Engineer: The target is a bacterial phosphotransferase system protein. The site is a mostly helical surface with an adjoining loop and strand, and the binder is a nanobody.

Target sequence: MKKINILVACGSGIATSTLAADEVKSVCQEYGIDNYQIIKSSMQELQSAAKEADVILTTSVYRGTLSKPYLSVSSFITGINEEKTRAKLGELLQEVTQSNNG

Starting nanobody: EVQLVESGGGVVQPGRSLRLSCAASGFPVGRRTMHWVRQAPGKGLEWIGNIYSNGVTDYNPSLKSLVTISRDDSTNTLYLQMNSLRAEDTAIYYCAREAYDYPNYGFILAYWGKGTLVTVSS

This is the structural model for those sequences.
Amino acid sequence: MKKINILVACGSGIATSTLAADEVKSVCQEYGIDNYQIIKSSMQELQSAAKEADVILTTSVYRGTLSKPYLSVSSFITGINEEKTRAKLGELLQEVTQSNNG
Amino acid sequence: EVQLVESGGGVVQPGRSLRLSCAASGFPVGRRTMHWVRQAPGKGLEWIGNIYSNGVTDYNPSLKSLVTISRDDSTNTLYLQMNSLRAEDTAIYYCAREAYDYPNYGFILAYWGKGTLVTVSS
Repeated sequence: MKKINILVACGSGIATSTLAADEVKSVCQEYGIDNYQIIKSSMQELQSAAKEADVILTTSVYRGTLSKPYLSVSSFITGINEEKTRAKLGELLQEVTQSNNG
Repeated sequence: EVQLVESGGGVVQPGRSLRLSCAASGFPVGRRTMHWVRQAPGKGLEWIGNIYSNGVTDYNPSLKSLVTISRDDSTNTLYLQMNSLRAEDTAIYYCAREAYDYPNYGFILAYWGKGTLVTVSS
């Protein structure tokens, strides 16, 4: 299986990026995504870090041009609708890891 | 090939219950977010609810007390249970599958069934 580089970009300090990354690891475990690496960055470094990423996760809604799939995971920080975000993330990661014939 | 086929529609009396089925093929129904949507005569599409891959459900608040979405992964089938049917529930009912839309970087309802007609009439 191809290794997936998952970028977690935060605009609000190191503690929130660690919390978000822990939730991402939990989702990977739940959805059977075994071959991945989590890359943490600030929003200031997002452009540079995104070059290595296969998917970009942000702790807030991002309104910009990216050449990679992305998803807001702000719910991991707020605790609101976390179960929905976990499902959306797991489904996105599965799509990124697989050939999709549908 | 992804295909969705709804069934279970028909004419039912007001106050009765009805369960619609959506047979999925080409993908495991438990791996994607699945939706029910309906269209009453002369009206636009109305979202009923969804079920996520992890089993969490979300519903249109106006319908939440009347509907239940479930699925059976062993038969690859999505269900819509509707209770206390009213004349305004007359509609074509569709199941739909979410997919990530890479051009626009978001989830859309990419695959739709042909629909099944429910007519609530005495």

Analyst: Every structure and binding outcome here is a computed prediction, with no assay behind it. Numbering is sequential along each chain, not by an antibody scheme. Each mutant is compared with the parent sequence, meaning the best design so far.

Engineer: What does Y111H do? The binder's Y111, in CDR3, has no lasting contact with the target.

Analyst: Predicted binding is about the same, so the parent sequence stays. The histidine does not engage the target either, which probably explains the indifference.

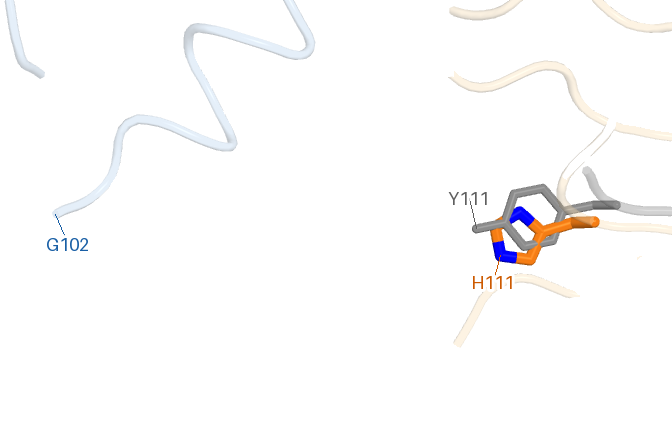
Y111H near target G102, with the old side chain in gray, the new one in orange and the target in blue. Dashes in these pictures mark polar contacts in a single prediction; some don't hold up in repeat predictions, and the text doesn't count them.

Engineer: And Y52D/Y100N? In CDR2, Y52 rests against target K84, A87 and K88. In CDR3, Y100 touches target P69 and L92 and hydrogen bonds with Y70 and E95.

Analyst: The predicted effect is negative, and the mutant cannot be placed reliably on the target. Replacing two broad rings with small polar groups plausibly costs packing, but neither change can be singled out.

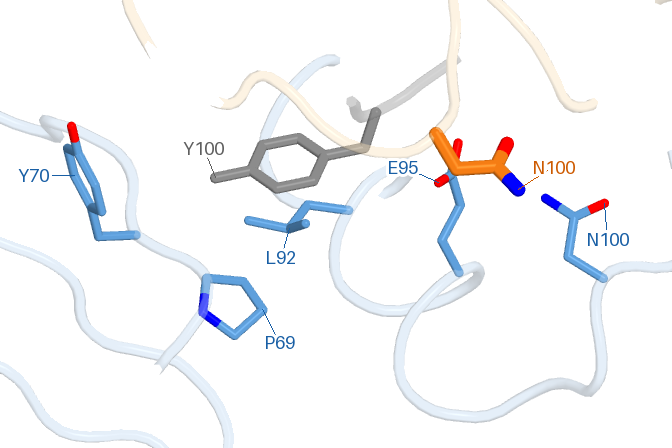
Y100N, overlaid on the parent's pose, with target P69, Y70, L92 and E95.

Engineer: R32 in CDR1 forms a salt bridge with target E95. What happens with R32K?

Analyst: The predicted effect is neutral, and arginine stays. Lysine keeps the salt bridge, suggesting that either positive side chain serves here. The binder's Y102 also gains hydrogen bonds to the backbone of target E95 and V96, without evident benefit.

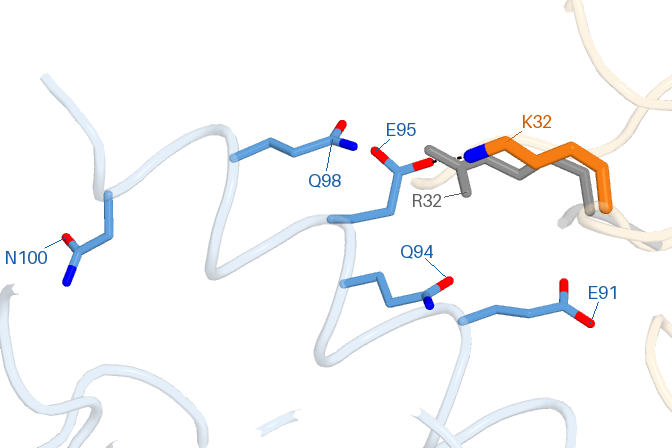
R32K beside target E91, Q94, E95 and Q98.

Engineer: How about Y102F? That CDR3 tyrosine lies against target P69.

Analyst: It is a better predicted binder and becomes the parent sequence. F102 keeps target P69 and also reaches E95 and V96. Without the hydroxyl, which is costly to bury unpaired, the ring can probably settle closer against these residues.

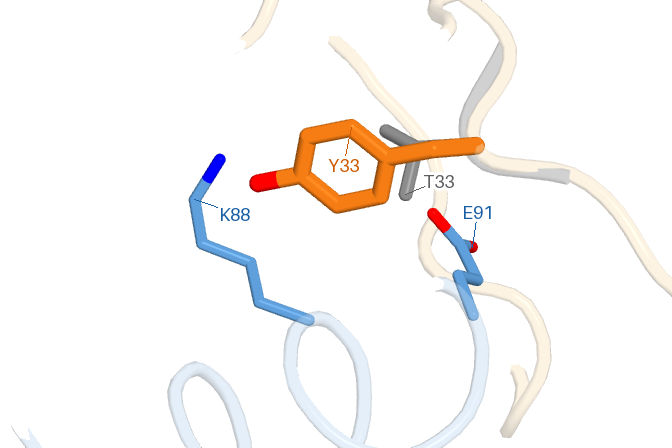
T33Y beside target K88 and E91.

Engineer: Between those two changes comes T33Y, made on the starting nanobody. T33 in CDR1 hydrogen bonds to target E91 through both side chain and backbone. How does that compare?

Analyst: It is a poorer predicted binder than the start, with no dependable pose. Tyrosine may be too bulky where threonine fits close to the glutamate. Only Y102F is carried forward.

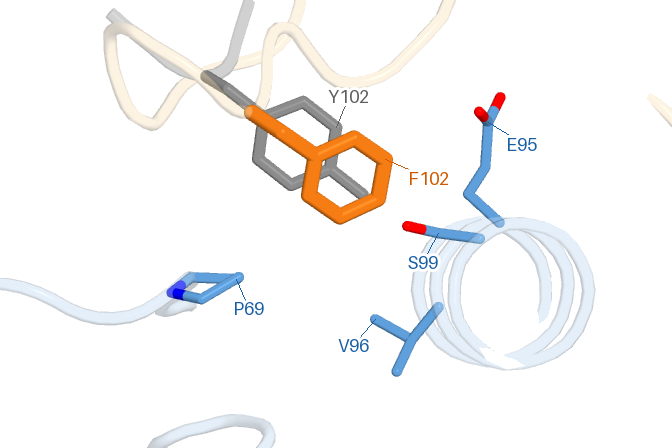
Y102F among target P69, E95, V96 and S99.

Engineer: M34, in CDR1, makes no steady contact with the target. What about M34L?

Analyst: The predicted effect is positive, and the change is kept. Leucine makes no steady contact either, but the binder's R31 gains hydrogen bonds with target Q94, and its R97 a salt bridge with target E95. The effect may be indirect, through how the loops sit.

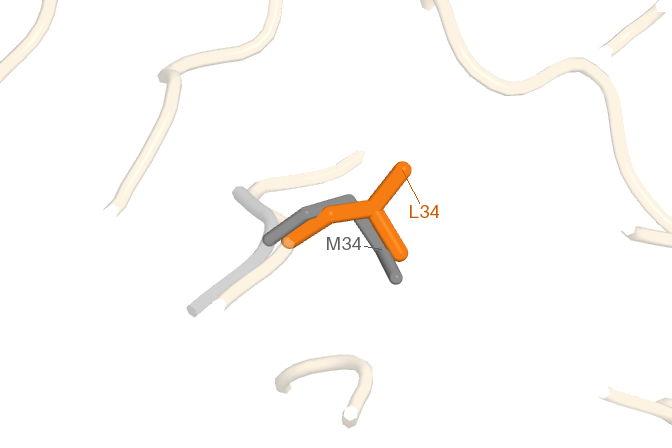
M34L, with no target residue close enough to draw.

Engineer: Consider R31P/Y105F. R31 in CDR1 hydrogen bonds with target Y31 and Q94. Y105 in CDR3 lies along target S67 through Y70 and bonds to the S67 backbone.

Analyst: This is a far poorer predicted binder. Proline only grazes target E91 and Q94, and the binder's S53 loses its hold on E91. F105 keeps the packing but lacks the hydrogen bond. Proline, rigid and without a backbone NH, may distort CDR1, though either change could contribute.

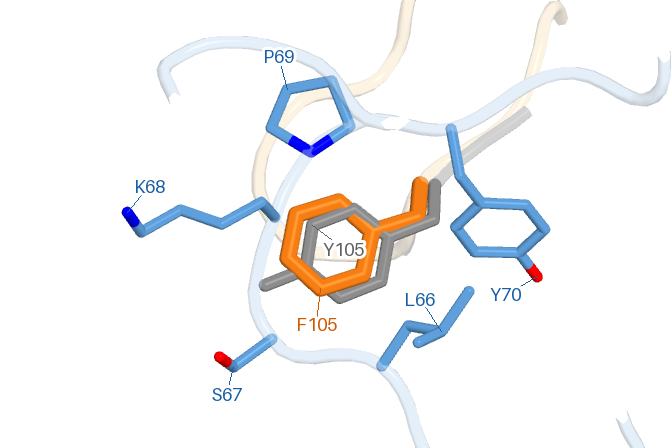
Y105F along target L66, S67, K68, P69 and Y70.

Engineer: What does G30N do? This CDR1 glycine has no regular partner on the target.

Analyst: Predicted binding is essentially unchanged, so the parent sequence stands. Asparagine finds no partner either. The binder's R31 loses its bonds with target Q94, which suggests they matter little.

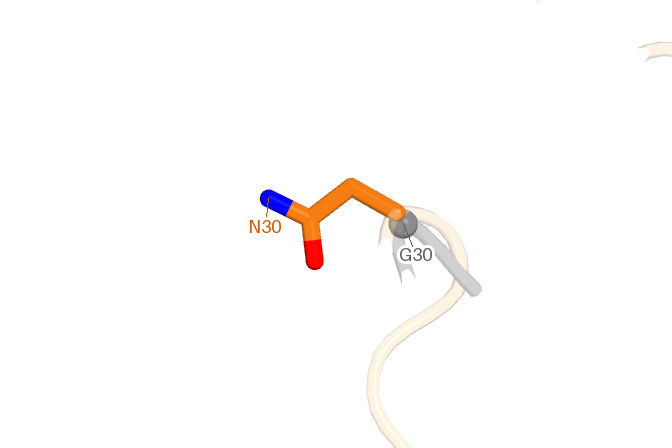
G30N, with no target residue within drawing range.

Engineer: S53 in CDR2 hydrogen bonds to target Y31 and E91 and sits snugly against E91. How does S53Y fare?

Analyst: The predicted effect is strongly negative. Tyrosine bonds to target E30 and touches Y31, R86 and A87, but gives up E91, while the binder's R31 loses hydrogen bonds too. The new contacts apparently cannot replace the close fit of a small hydroxyl at target E91.

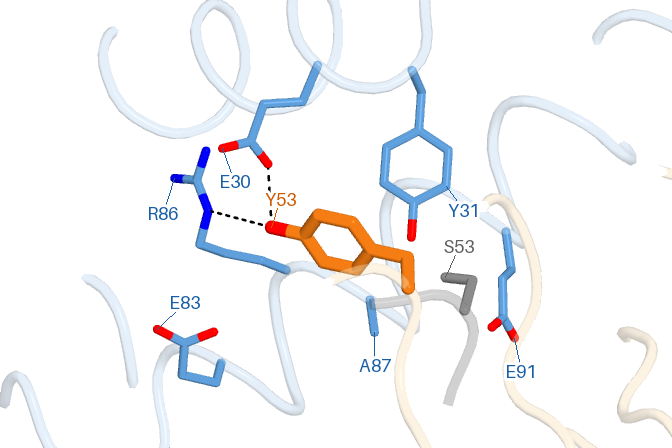
S53Y with target E30, Y31, R86, A87 and E91.

Engineer: And T33K/Y52E? T33 bonds to target E91, while Y52 covers target K84, A87 and K88.

Analyst: Predicted binding is much poorer, and no trustworthy pose emerges. The new charges look complementary to the target, but they probably cannot substitute for threonine's short hydrogen bond and tyrosine's flat surface. Their separate effects are unknown.

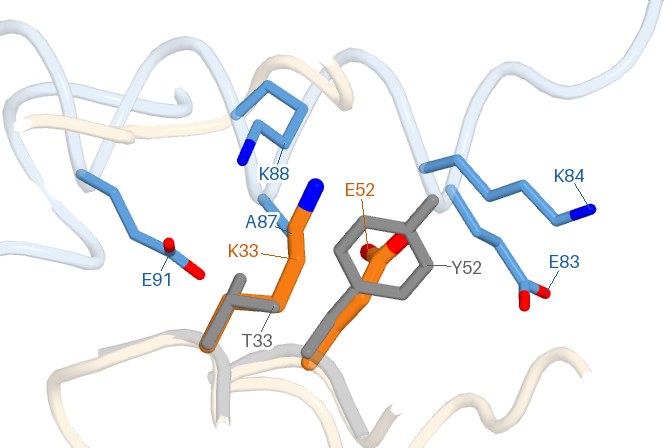
T33K/Y52E, overlaid on the parent's pose, with target K84, A87, K88 and E91.

Engineer: Take Y100F/F102G. Y100 contacts target P69, L92 and E95 and bonds to the Y70 backbone. F102 contacts target P69, E95, V96 and S99.

Analyst: The mutant is a far poorer predicted binder, and its placement is uncertain. Glycine removes a whole ring and loosens the loop, while phenylalanine at 100 removes a hydroxyl. The ring seems the larger loss, but the pair does not establish that.

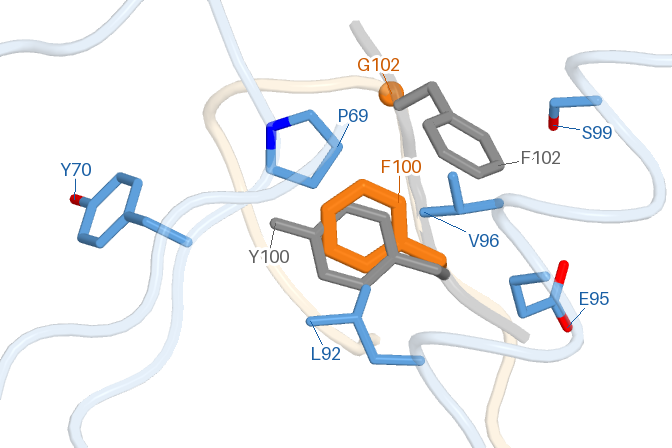
Y100F/F102G with target P69, Y70, L92, E95, V96 and S99.

Engineer: What about G30N/G106R? Neither glycine, in CDR1 or CDR3, touches the target consistently.

Analyst: The predicted effect is positive, and both changes enter the parent sequence. Neither new residue makes a lasting contact. The binder's R32 now packs against target E95, while its R31 loses bonds with target Y31 and Q94. Since G30N alone is neutral, G106R or the combination seems responsible, but the contacts do not explain why.

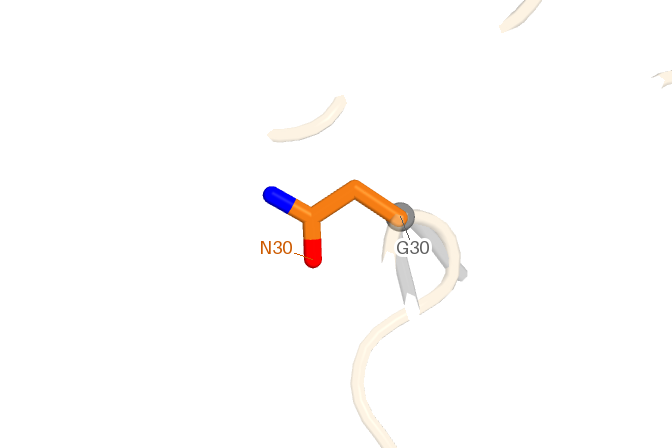
G30N, with no target residue near enough to show.

Engineer: How does F102H do? The phenylalanine sits among target P69, E95, V96 and S99.

Analyst: Predicted binding falls sharply. Histidine shifts toward target K68 and P69 and bonds to the S67 backbone, a bond the binder's Y105 loses. As with tyrosine, the more polar ring lacks the helix contacts, so this spot appears to prefer a nonpolar one.

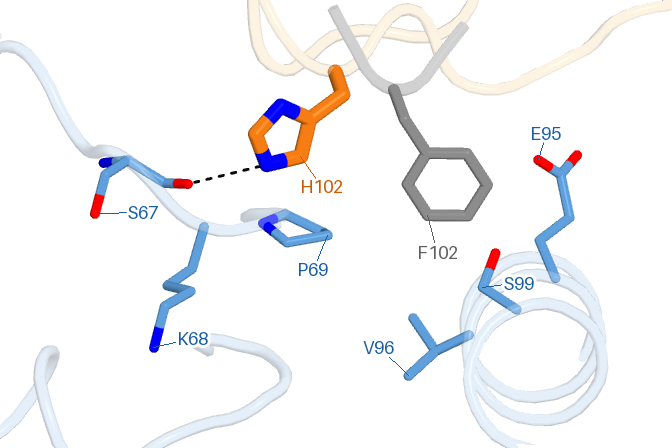
F102H with target S67, K68, P69, E95, V96 and S99.

Engineer: And N54W/Y105L? N54 in CDR2 bonds to the backbone of target E83. Y105 lines target S67 through Y70, bonding to the S67 backbone.

Analyst: That gives a poorer predicted binder. Tryptophan leans on target R86 and A87, and leucine covers the same stretch as the tyrosine. Both hydrogen bonds to the target backbone are gone, and either loss could account for the decline.

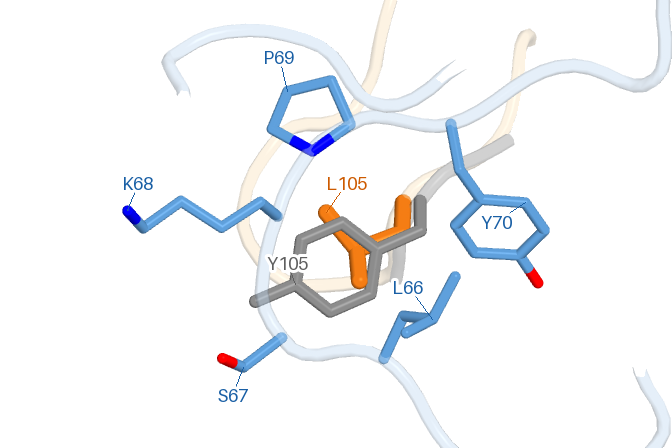
Y105L along target L66, S67, K68, P69 and Y70.

Engineer: What of R97Y/F102Y? R97 in CDR3 forms a salt bridge with target E95, and F102 touches target P69, E95, V96 and S99.

Analyst: The predicted effect is large and negative. Y97 has no stable target contact, and Y102 retains only P69. Both positions let go of target E95, a likely cause, though their shares cannot be separated here.

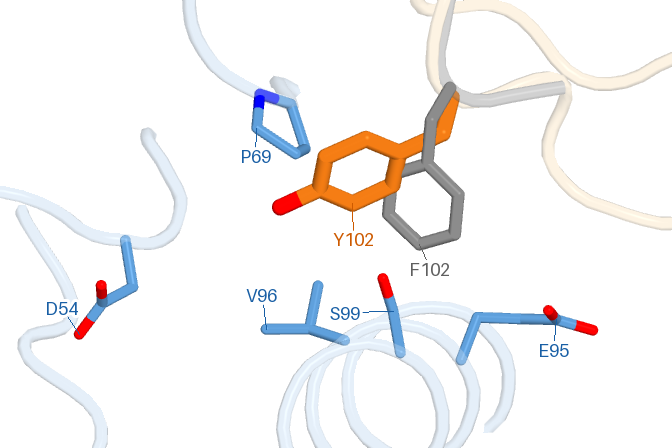
F102Y with target D54, P69, E95, V96 and S99.

Engineer: And T33S/F102Y? T33 holds target E91 by side chain and backbone, and F102 has those same contacts.

Analyst: Predicted binding is poorer. Serine keeps the side-chain bond to target E91 but loses the backbone one, and Y102 again touches only P69. The earlier gain from Y102F suggests that tyrosine contributes to the loss, leaving serine's role unclear.

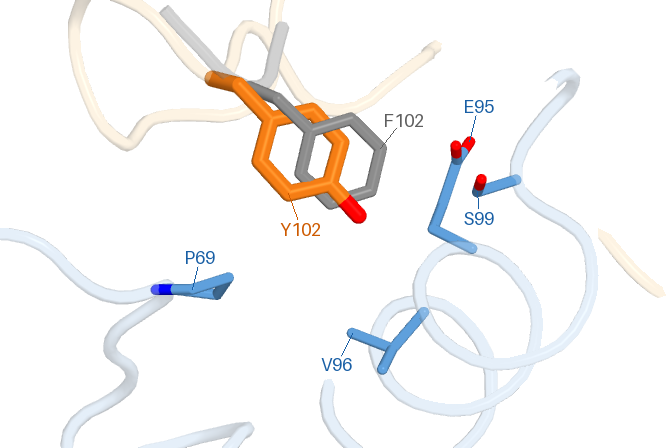
F102Y with target P69, E95, V96 and S99.

Engineer: Which design comes out best overall?

Analyst: The one carrying G30N/M34L/Y102F/G106R. It is a far better predicted binder than the start, with a confidently modelled interface.

Final sequence: EVQLVESGGGVVQPGRSLRLSCAASGFPVNRRTLHWVRQAPGKGLEWIGNIYSNGVTDYNPSLKSLVTISRDDSTNTLYLQMNSLRAEDTAIYYCAREAYDFPNYRFILAYWGKGTLVTVSS

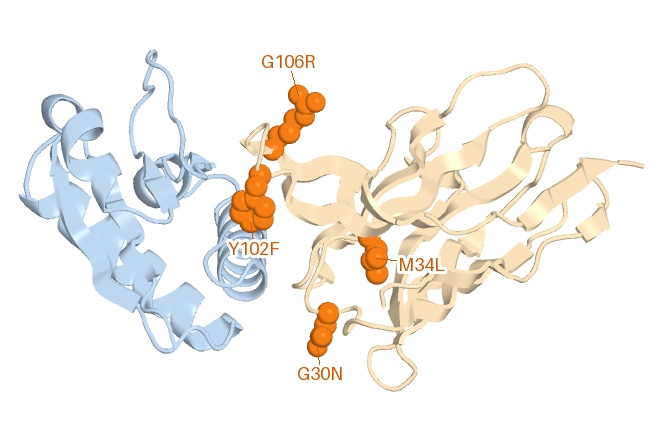
The final complex, target in pale blue and binder in pale orange, with side chains that differ from the start as orange spheres.

Engineer: So what does this target want from a binder?

Analyst: The predictions favor small hydrogen-bonding residues at binder positions 33 and 53, threonine and serine, around target E91. They also favor aromatic packing: Y52 over target K84, A87 and K88, Y100 against target P69 and L92, and a nonpolar F102 reaching target E95 and V96. The binder's Y105 and N54 bond to the target backbone, and its F107 covers target K88, E91 and L92.

Modelled salt bridges complete the interface, joining binder R32 and R97 to target E95, binder D58 to target K84, and binder E98 to target K88. Lysine also serves at 32. Away from direct contact, L34 and the N30/R106 pair are favored.

The predictions argue against tyrosine at binder positions 33 or 53 and polar rings at 102. Acidic residues at 52, proline at 31, and giving up R97 or the tyrosines at 100 and 105 also look unfavorable, though that evidence comes only from paired changes.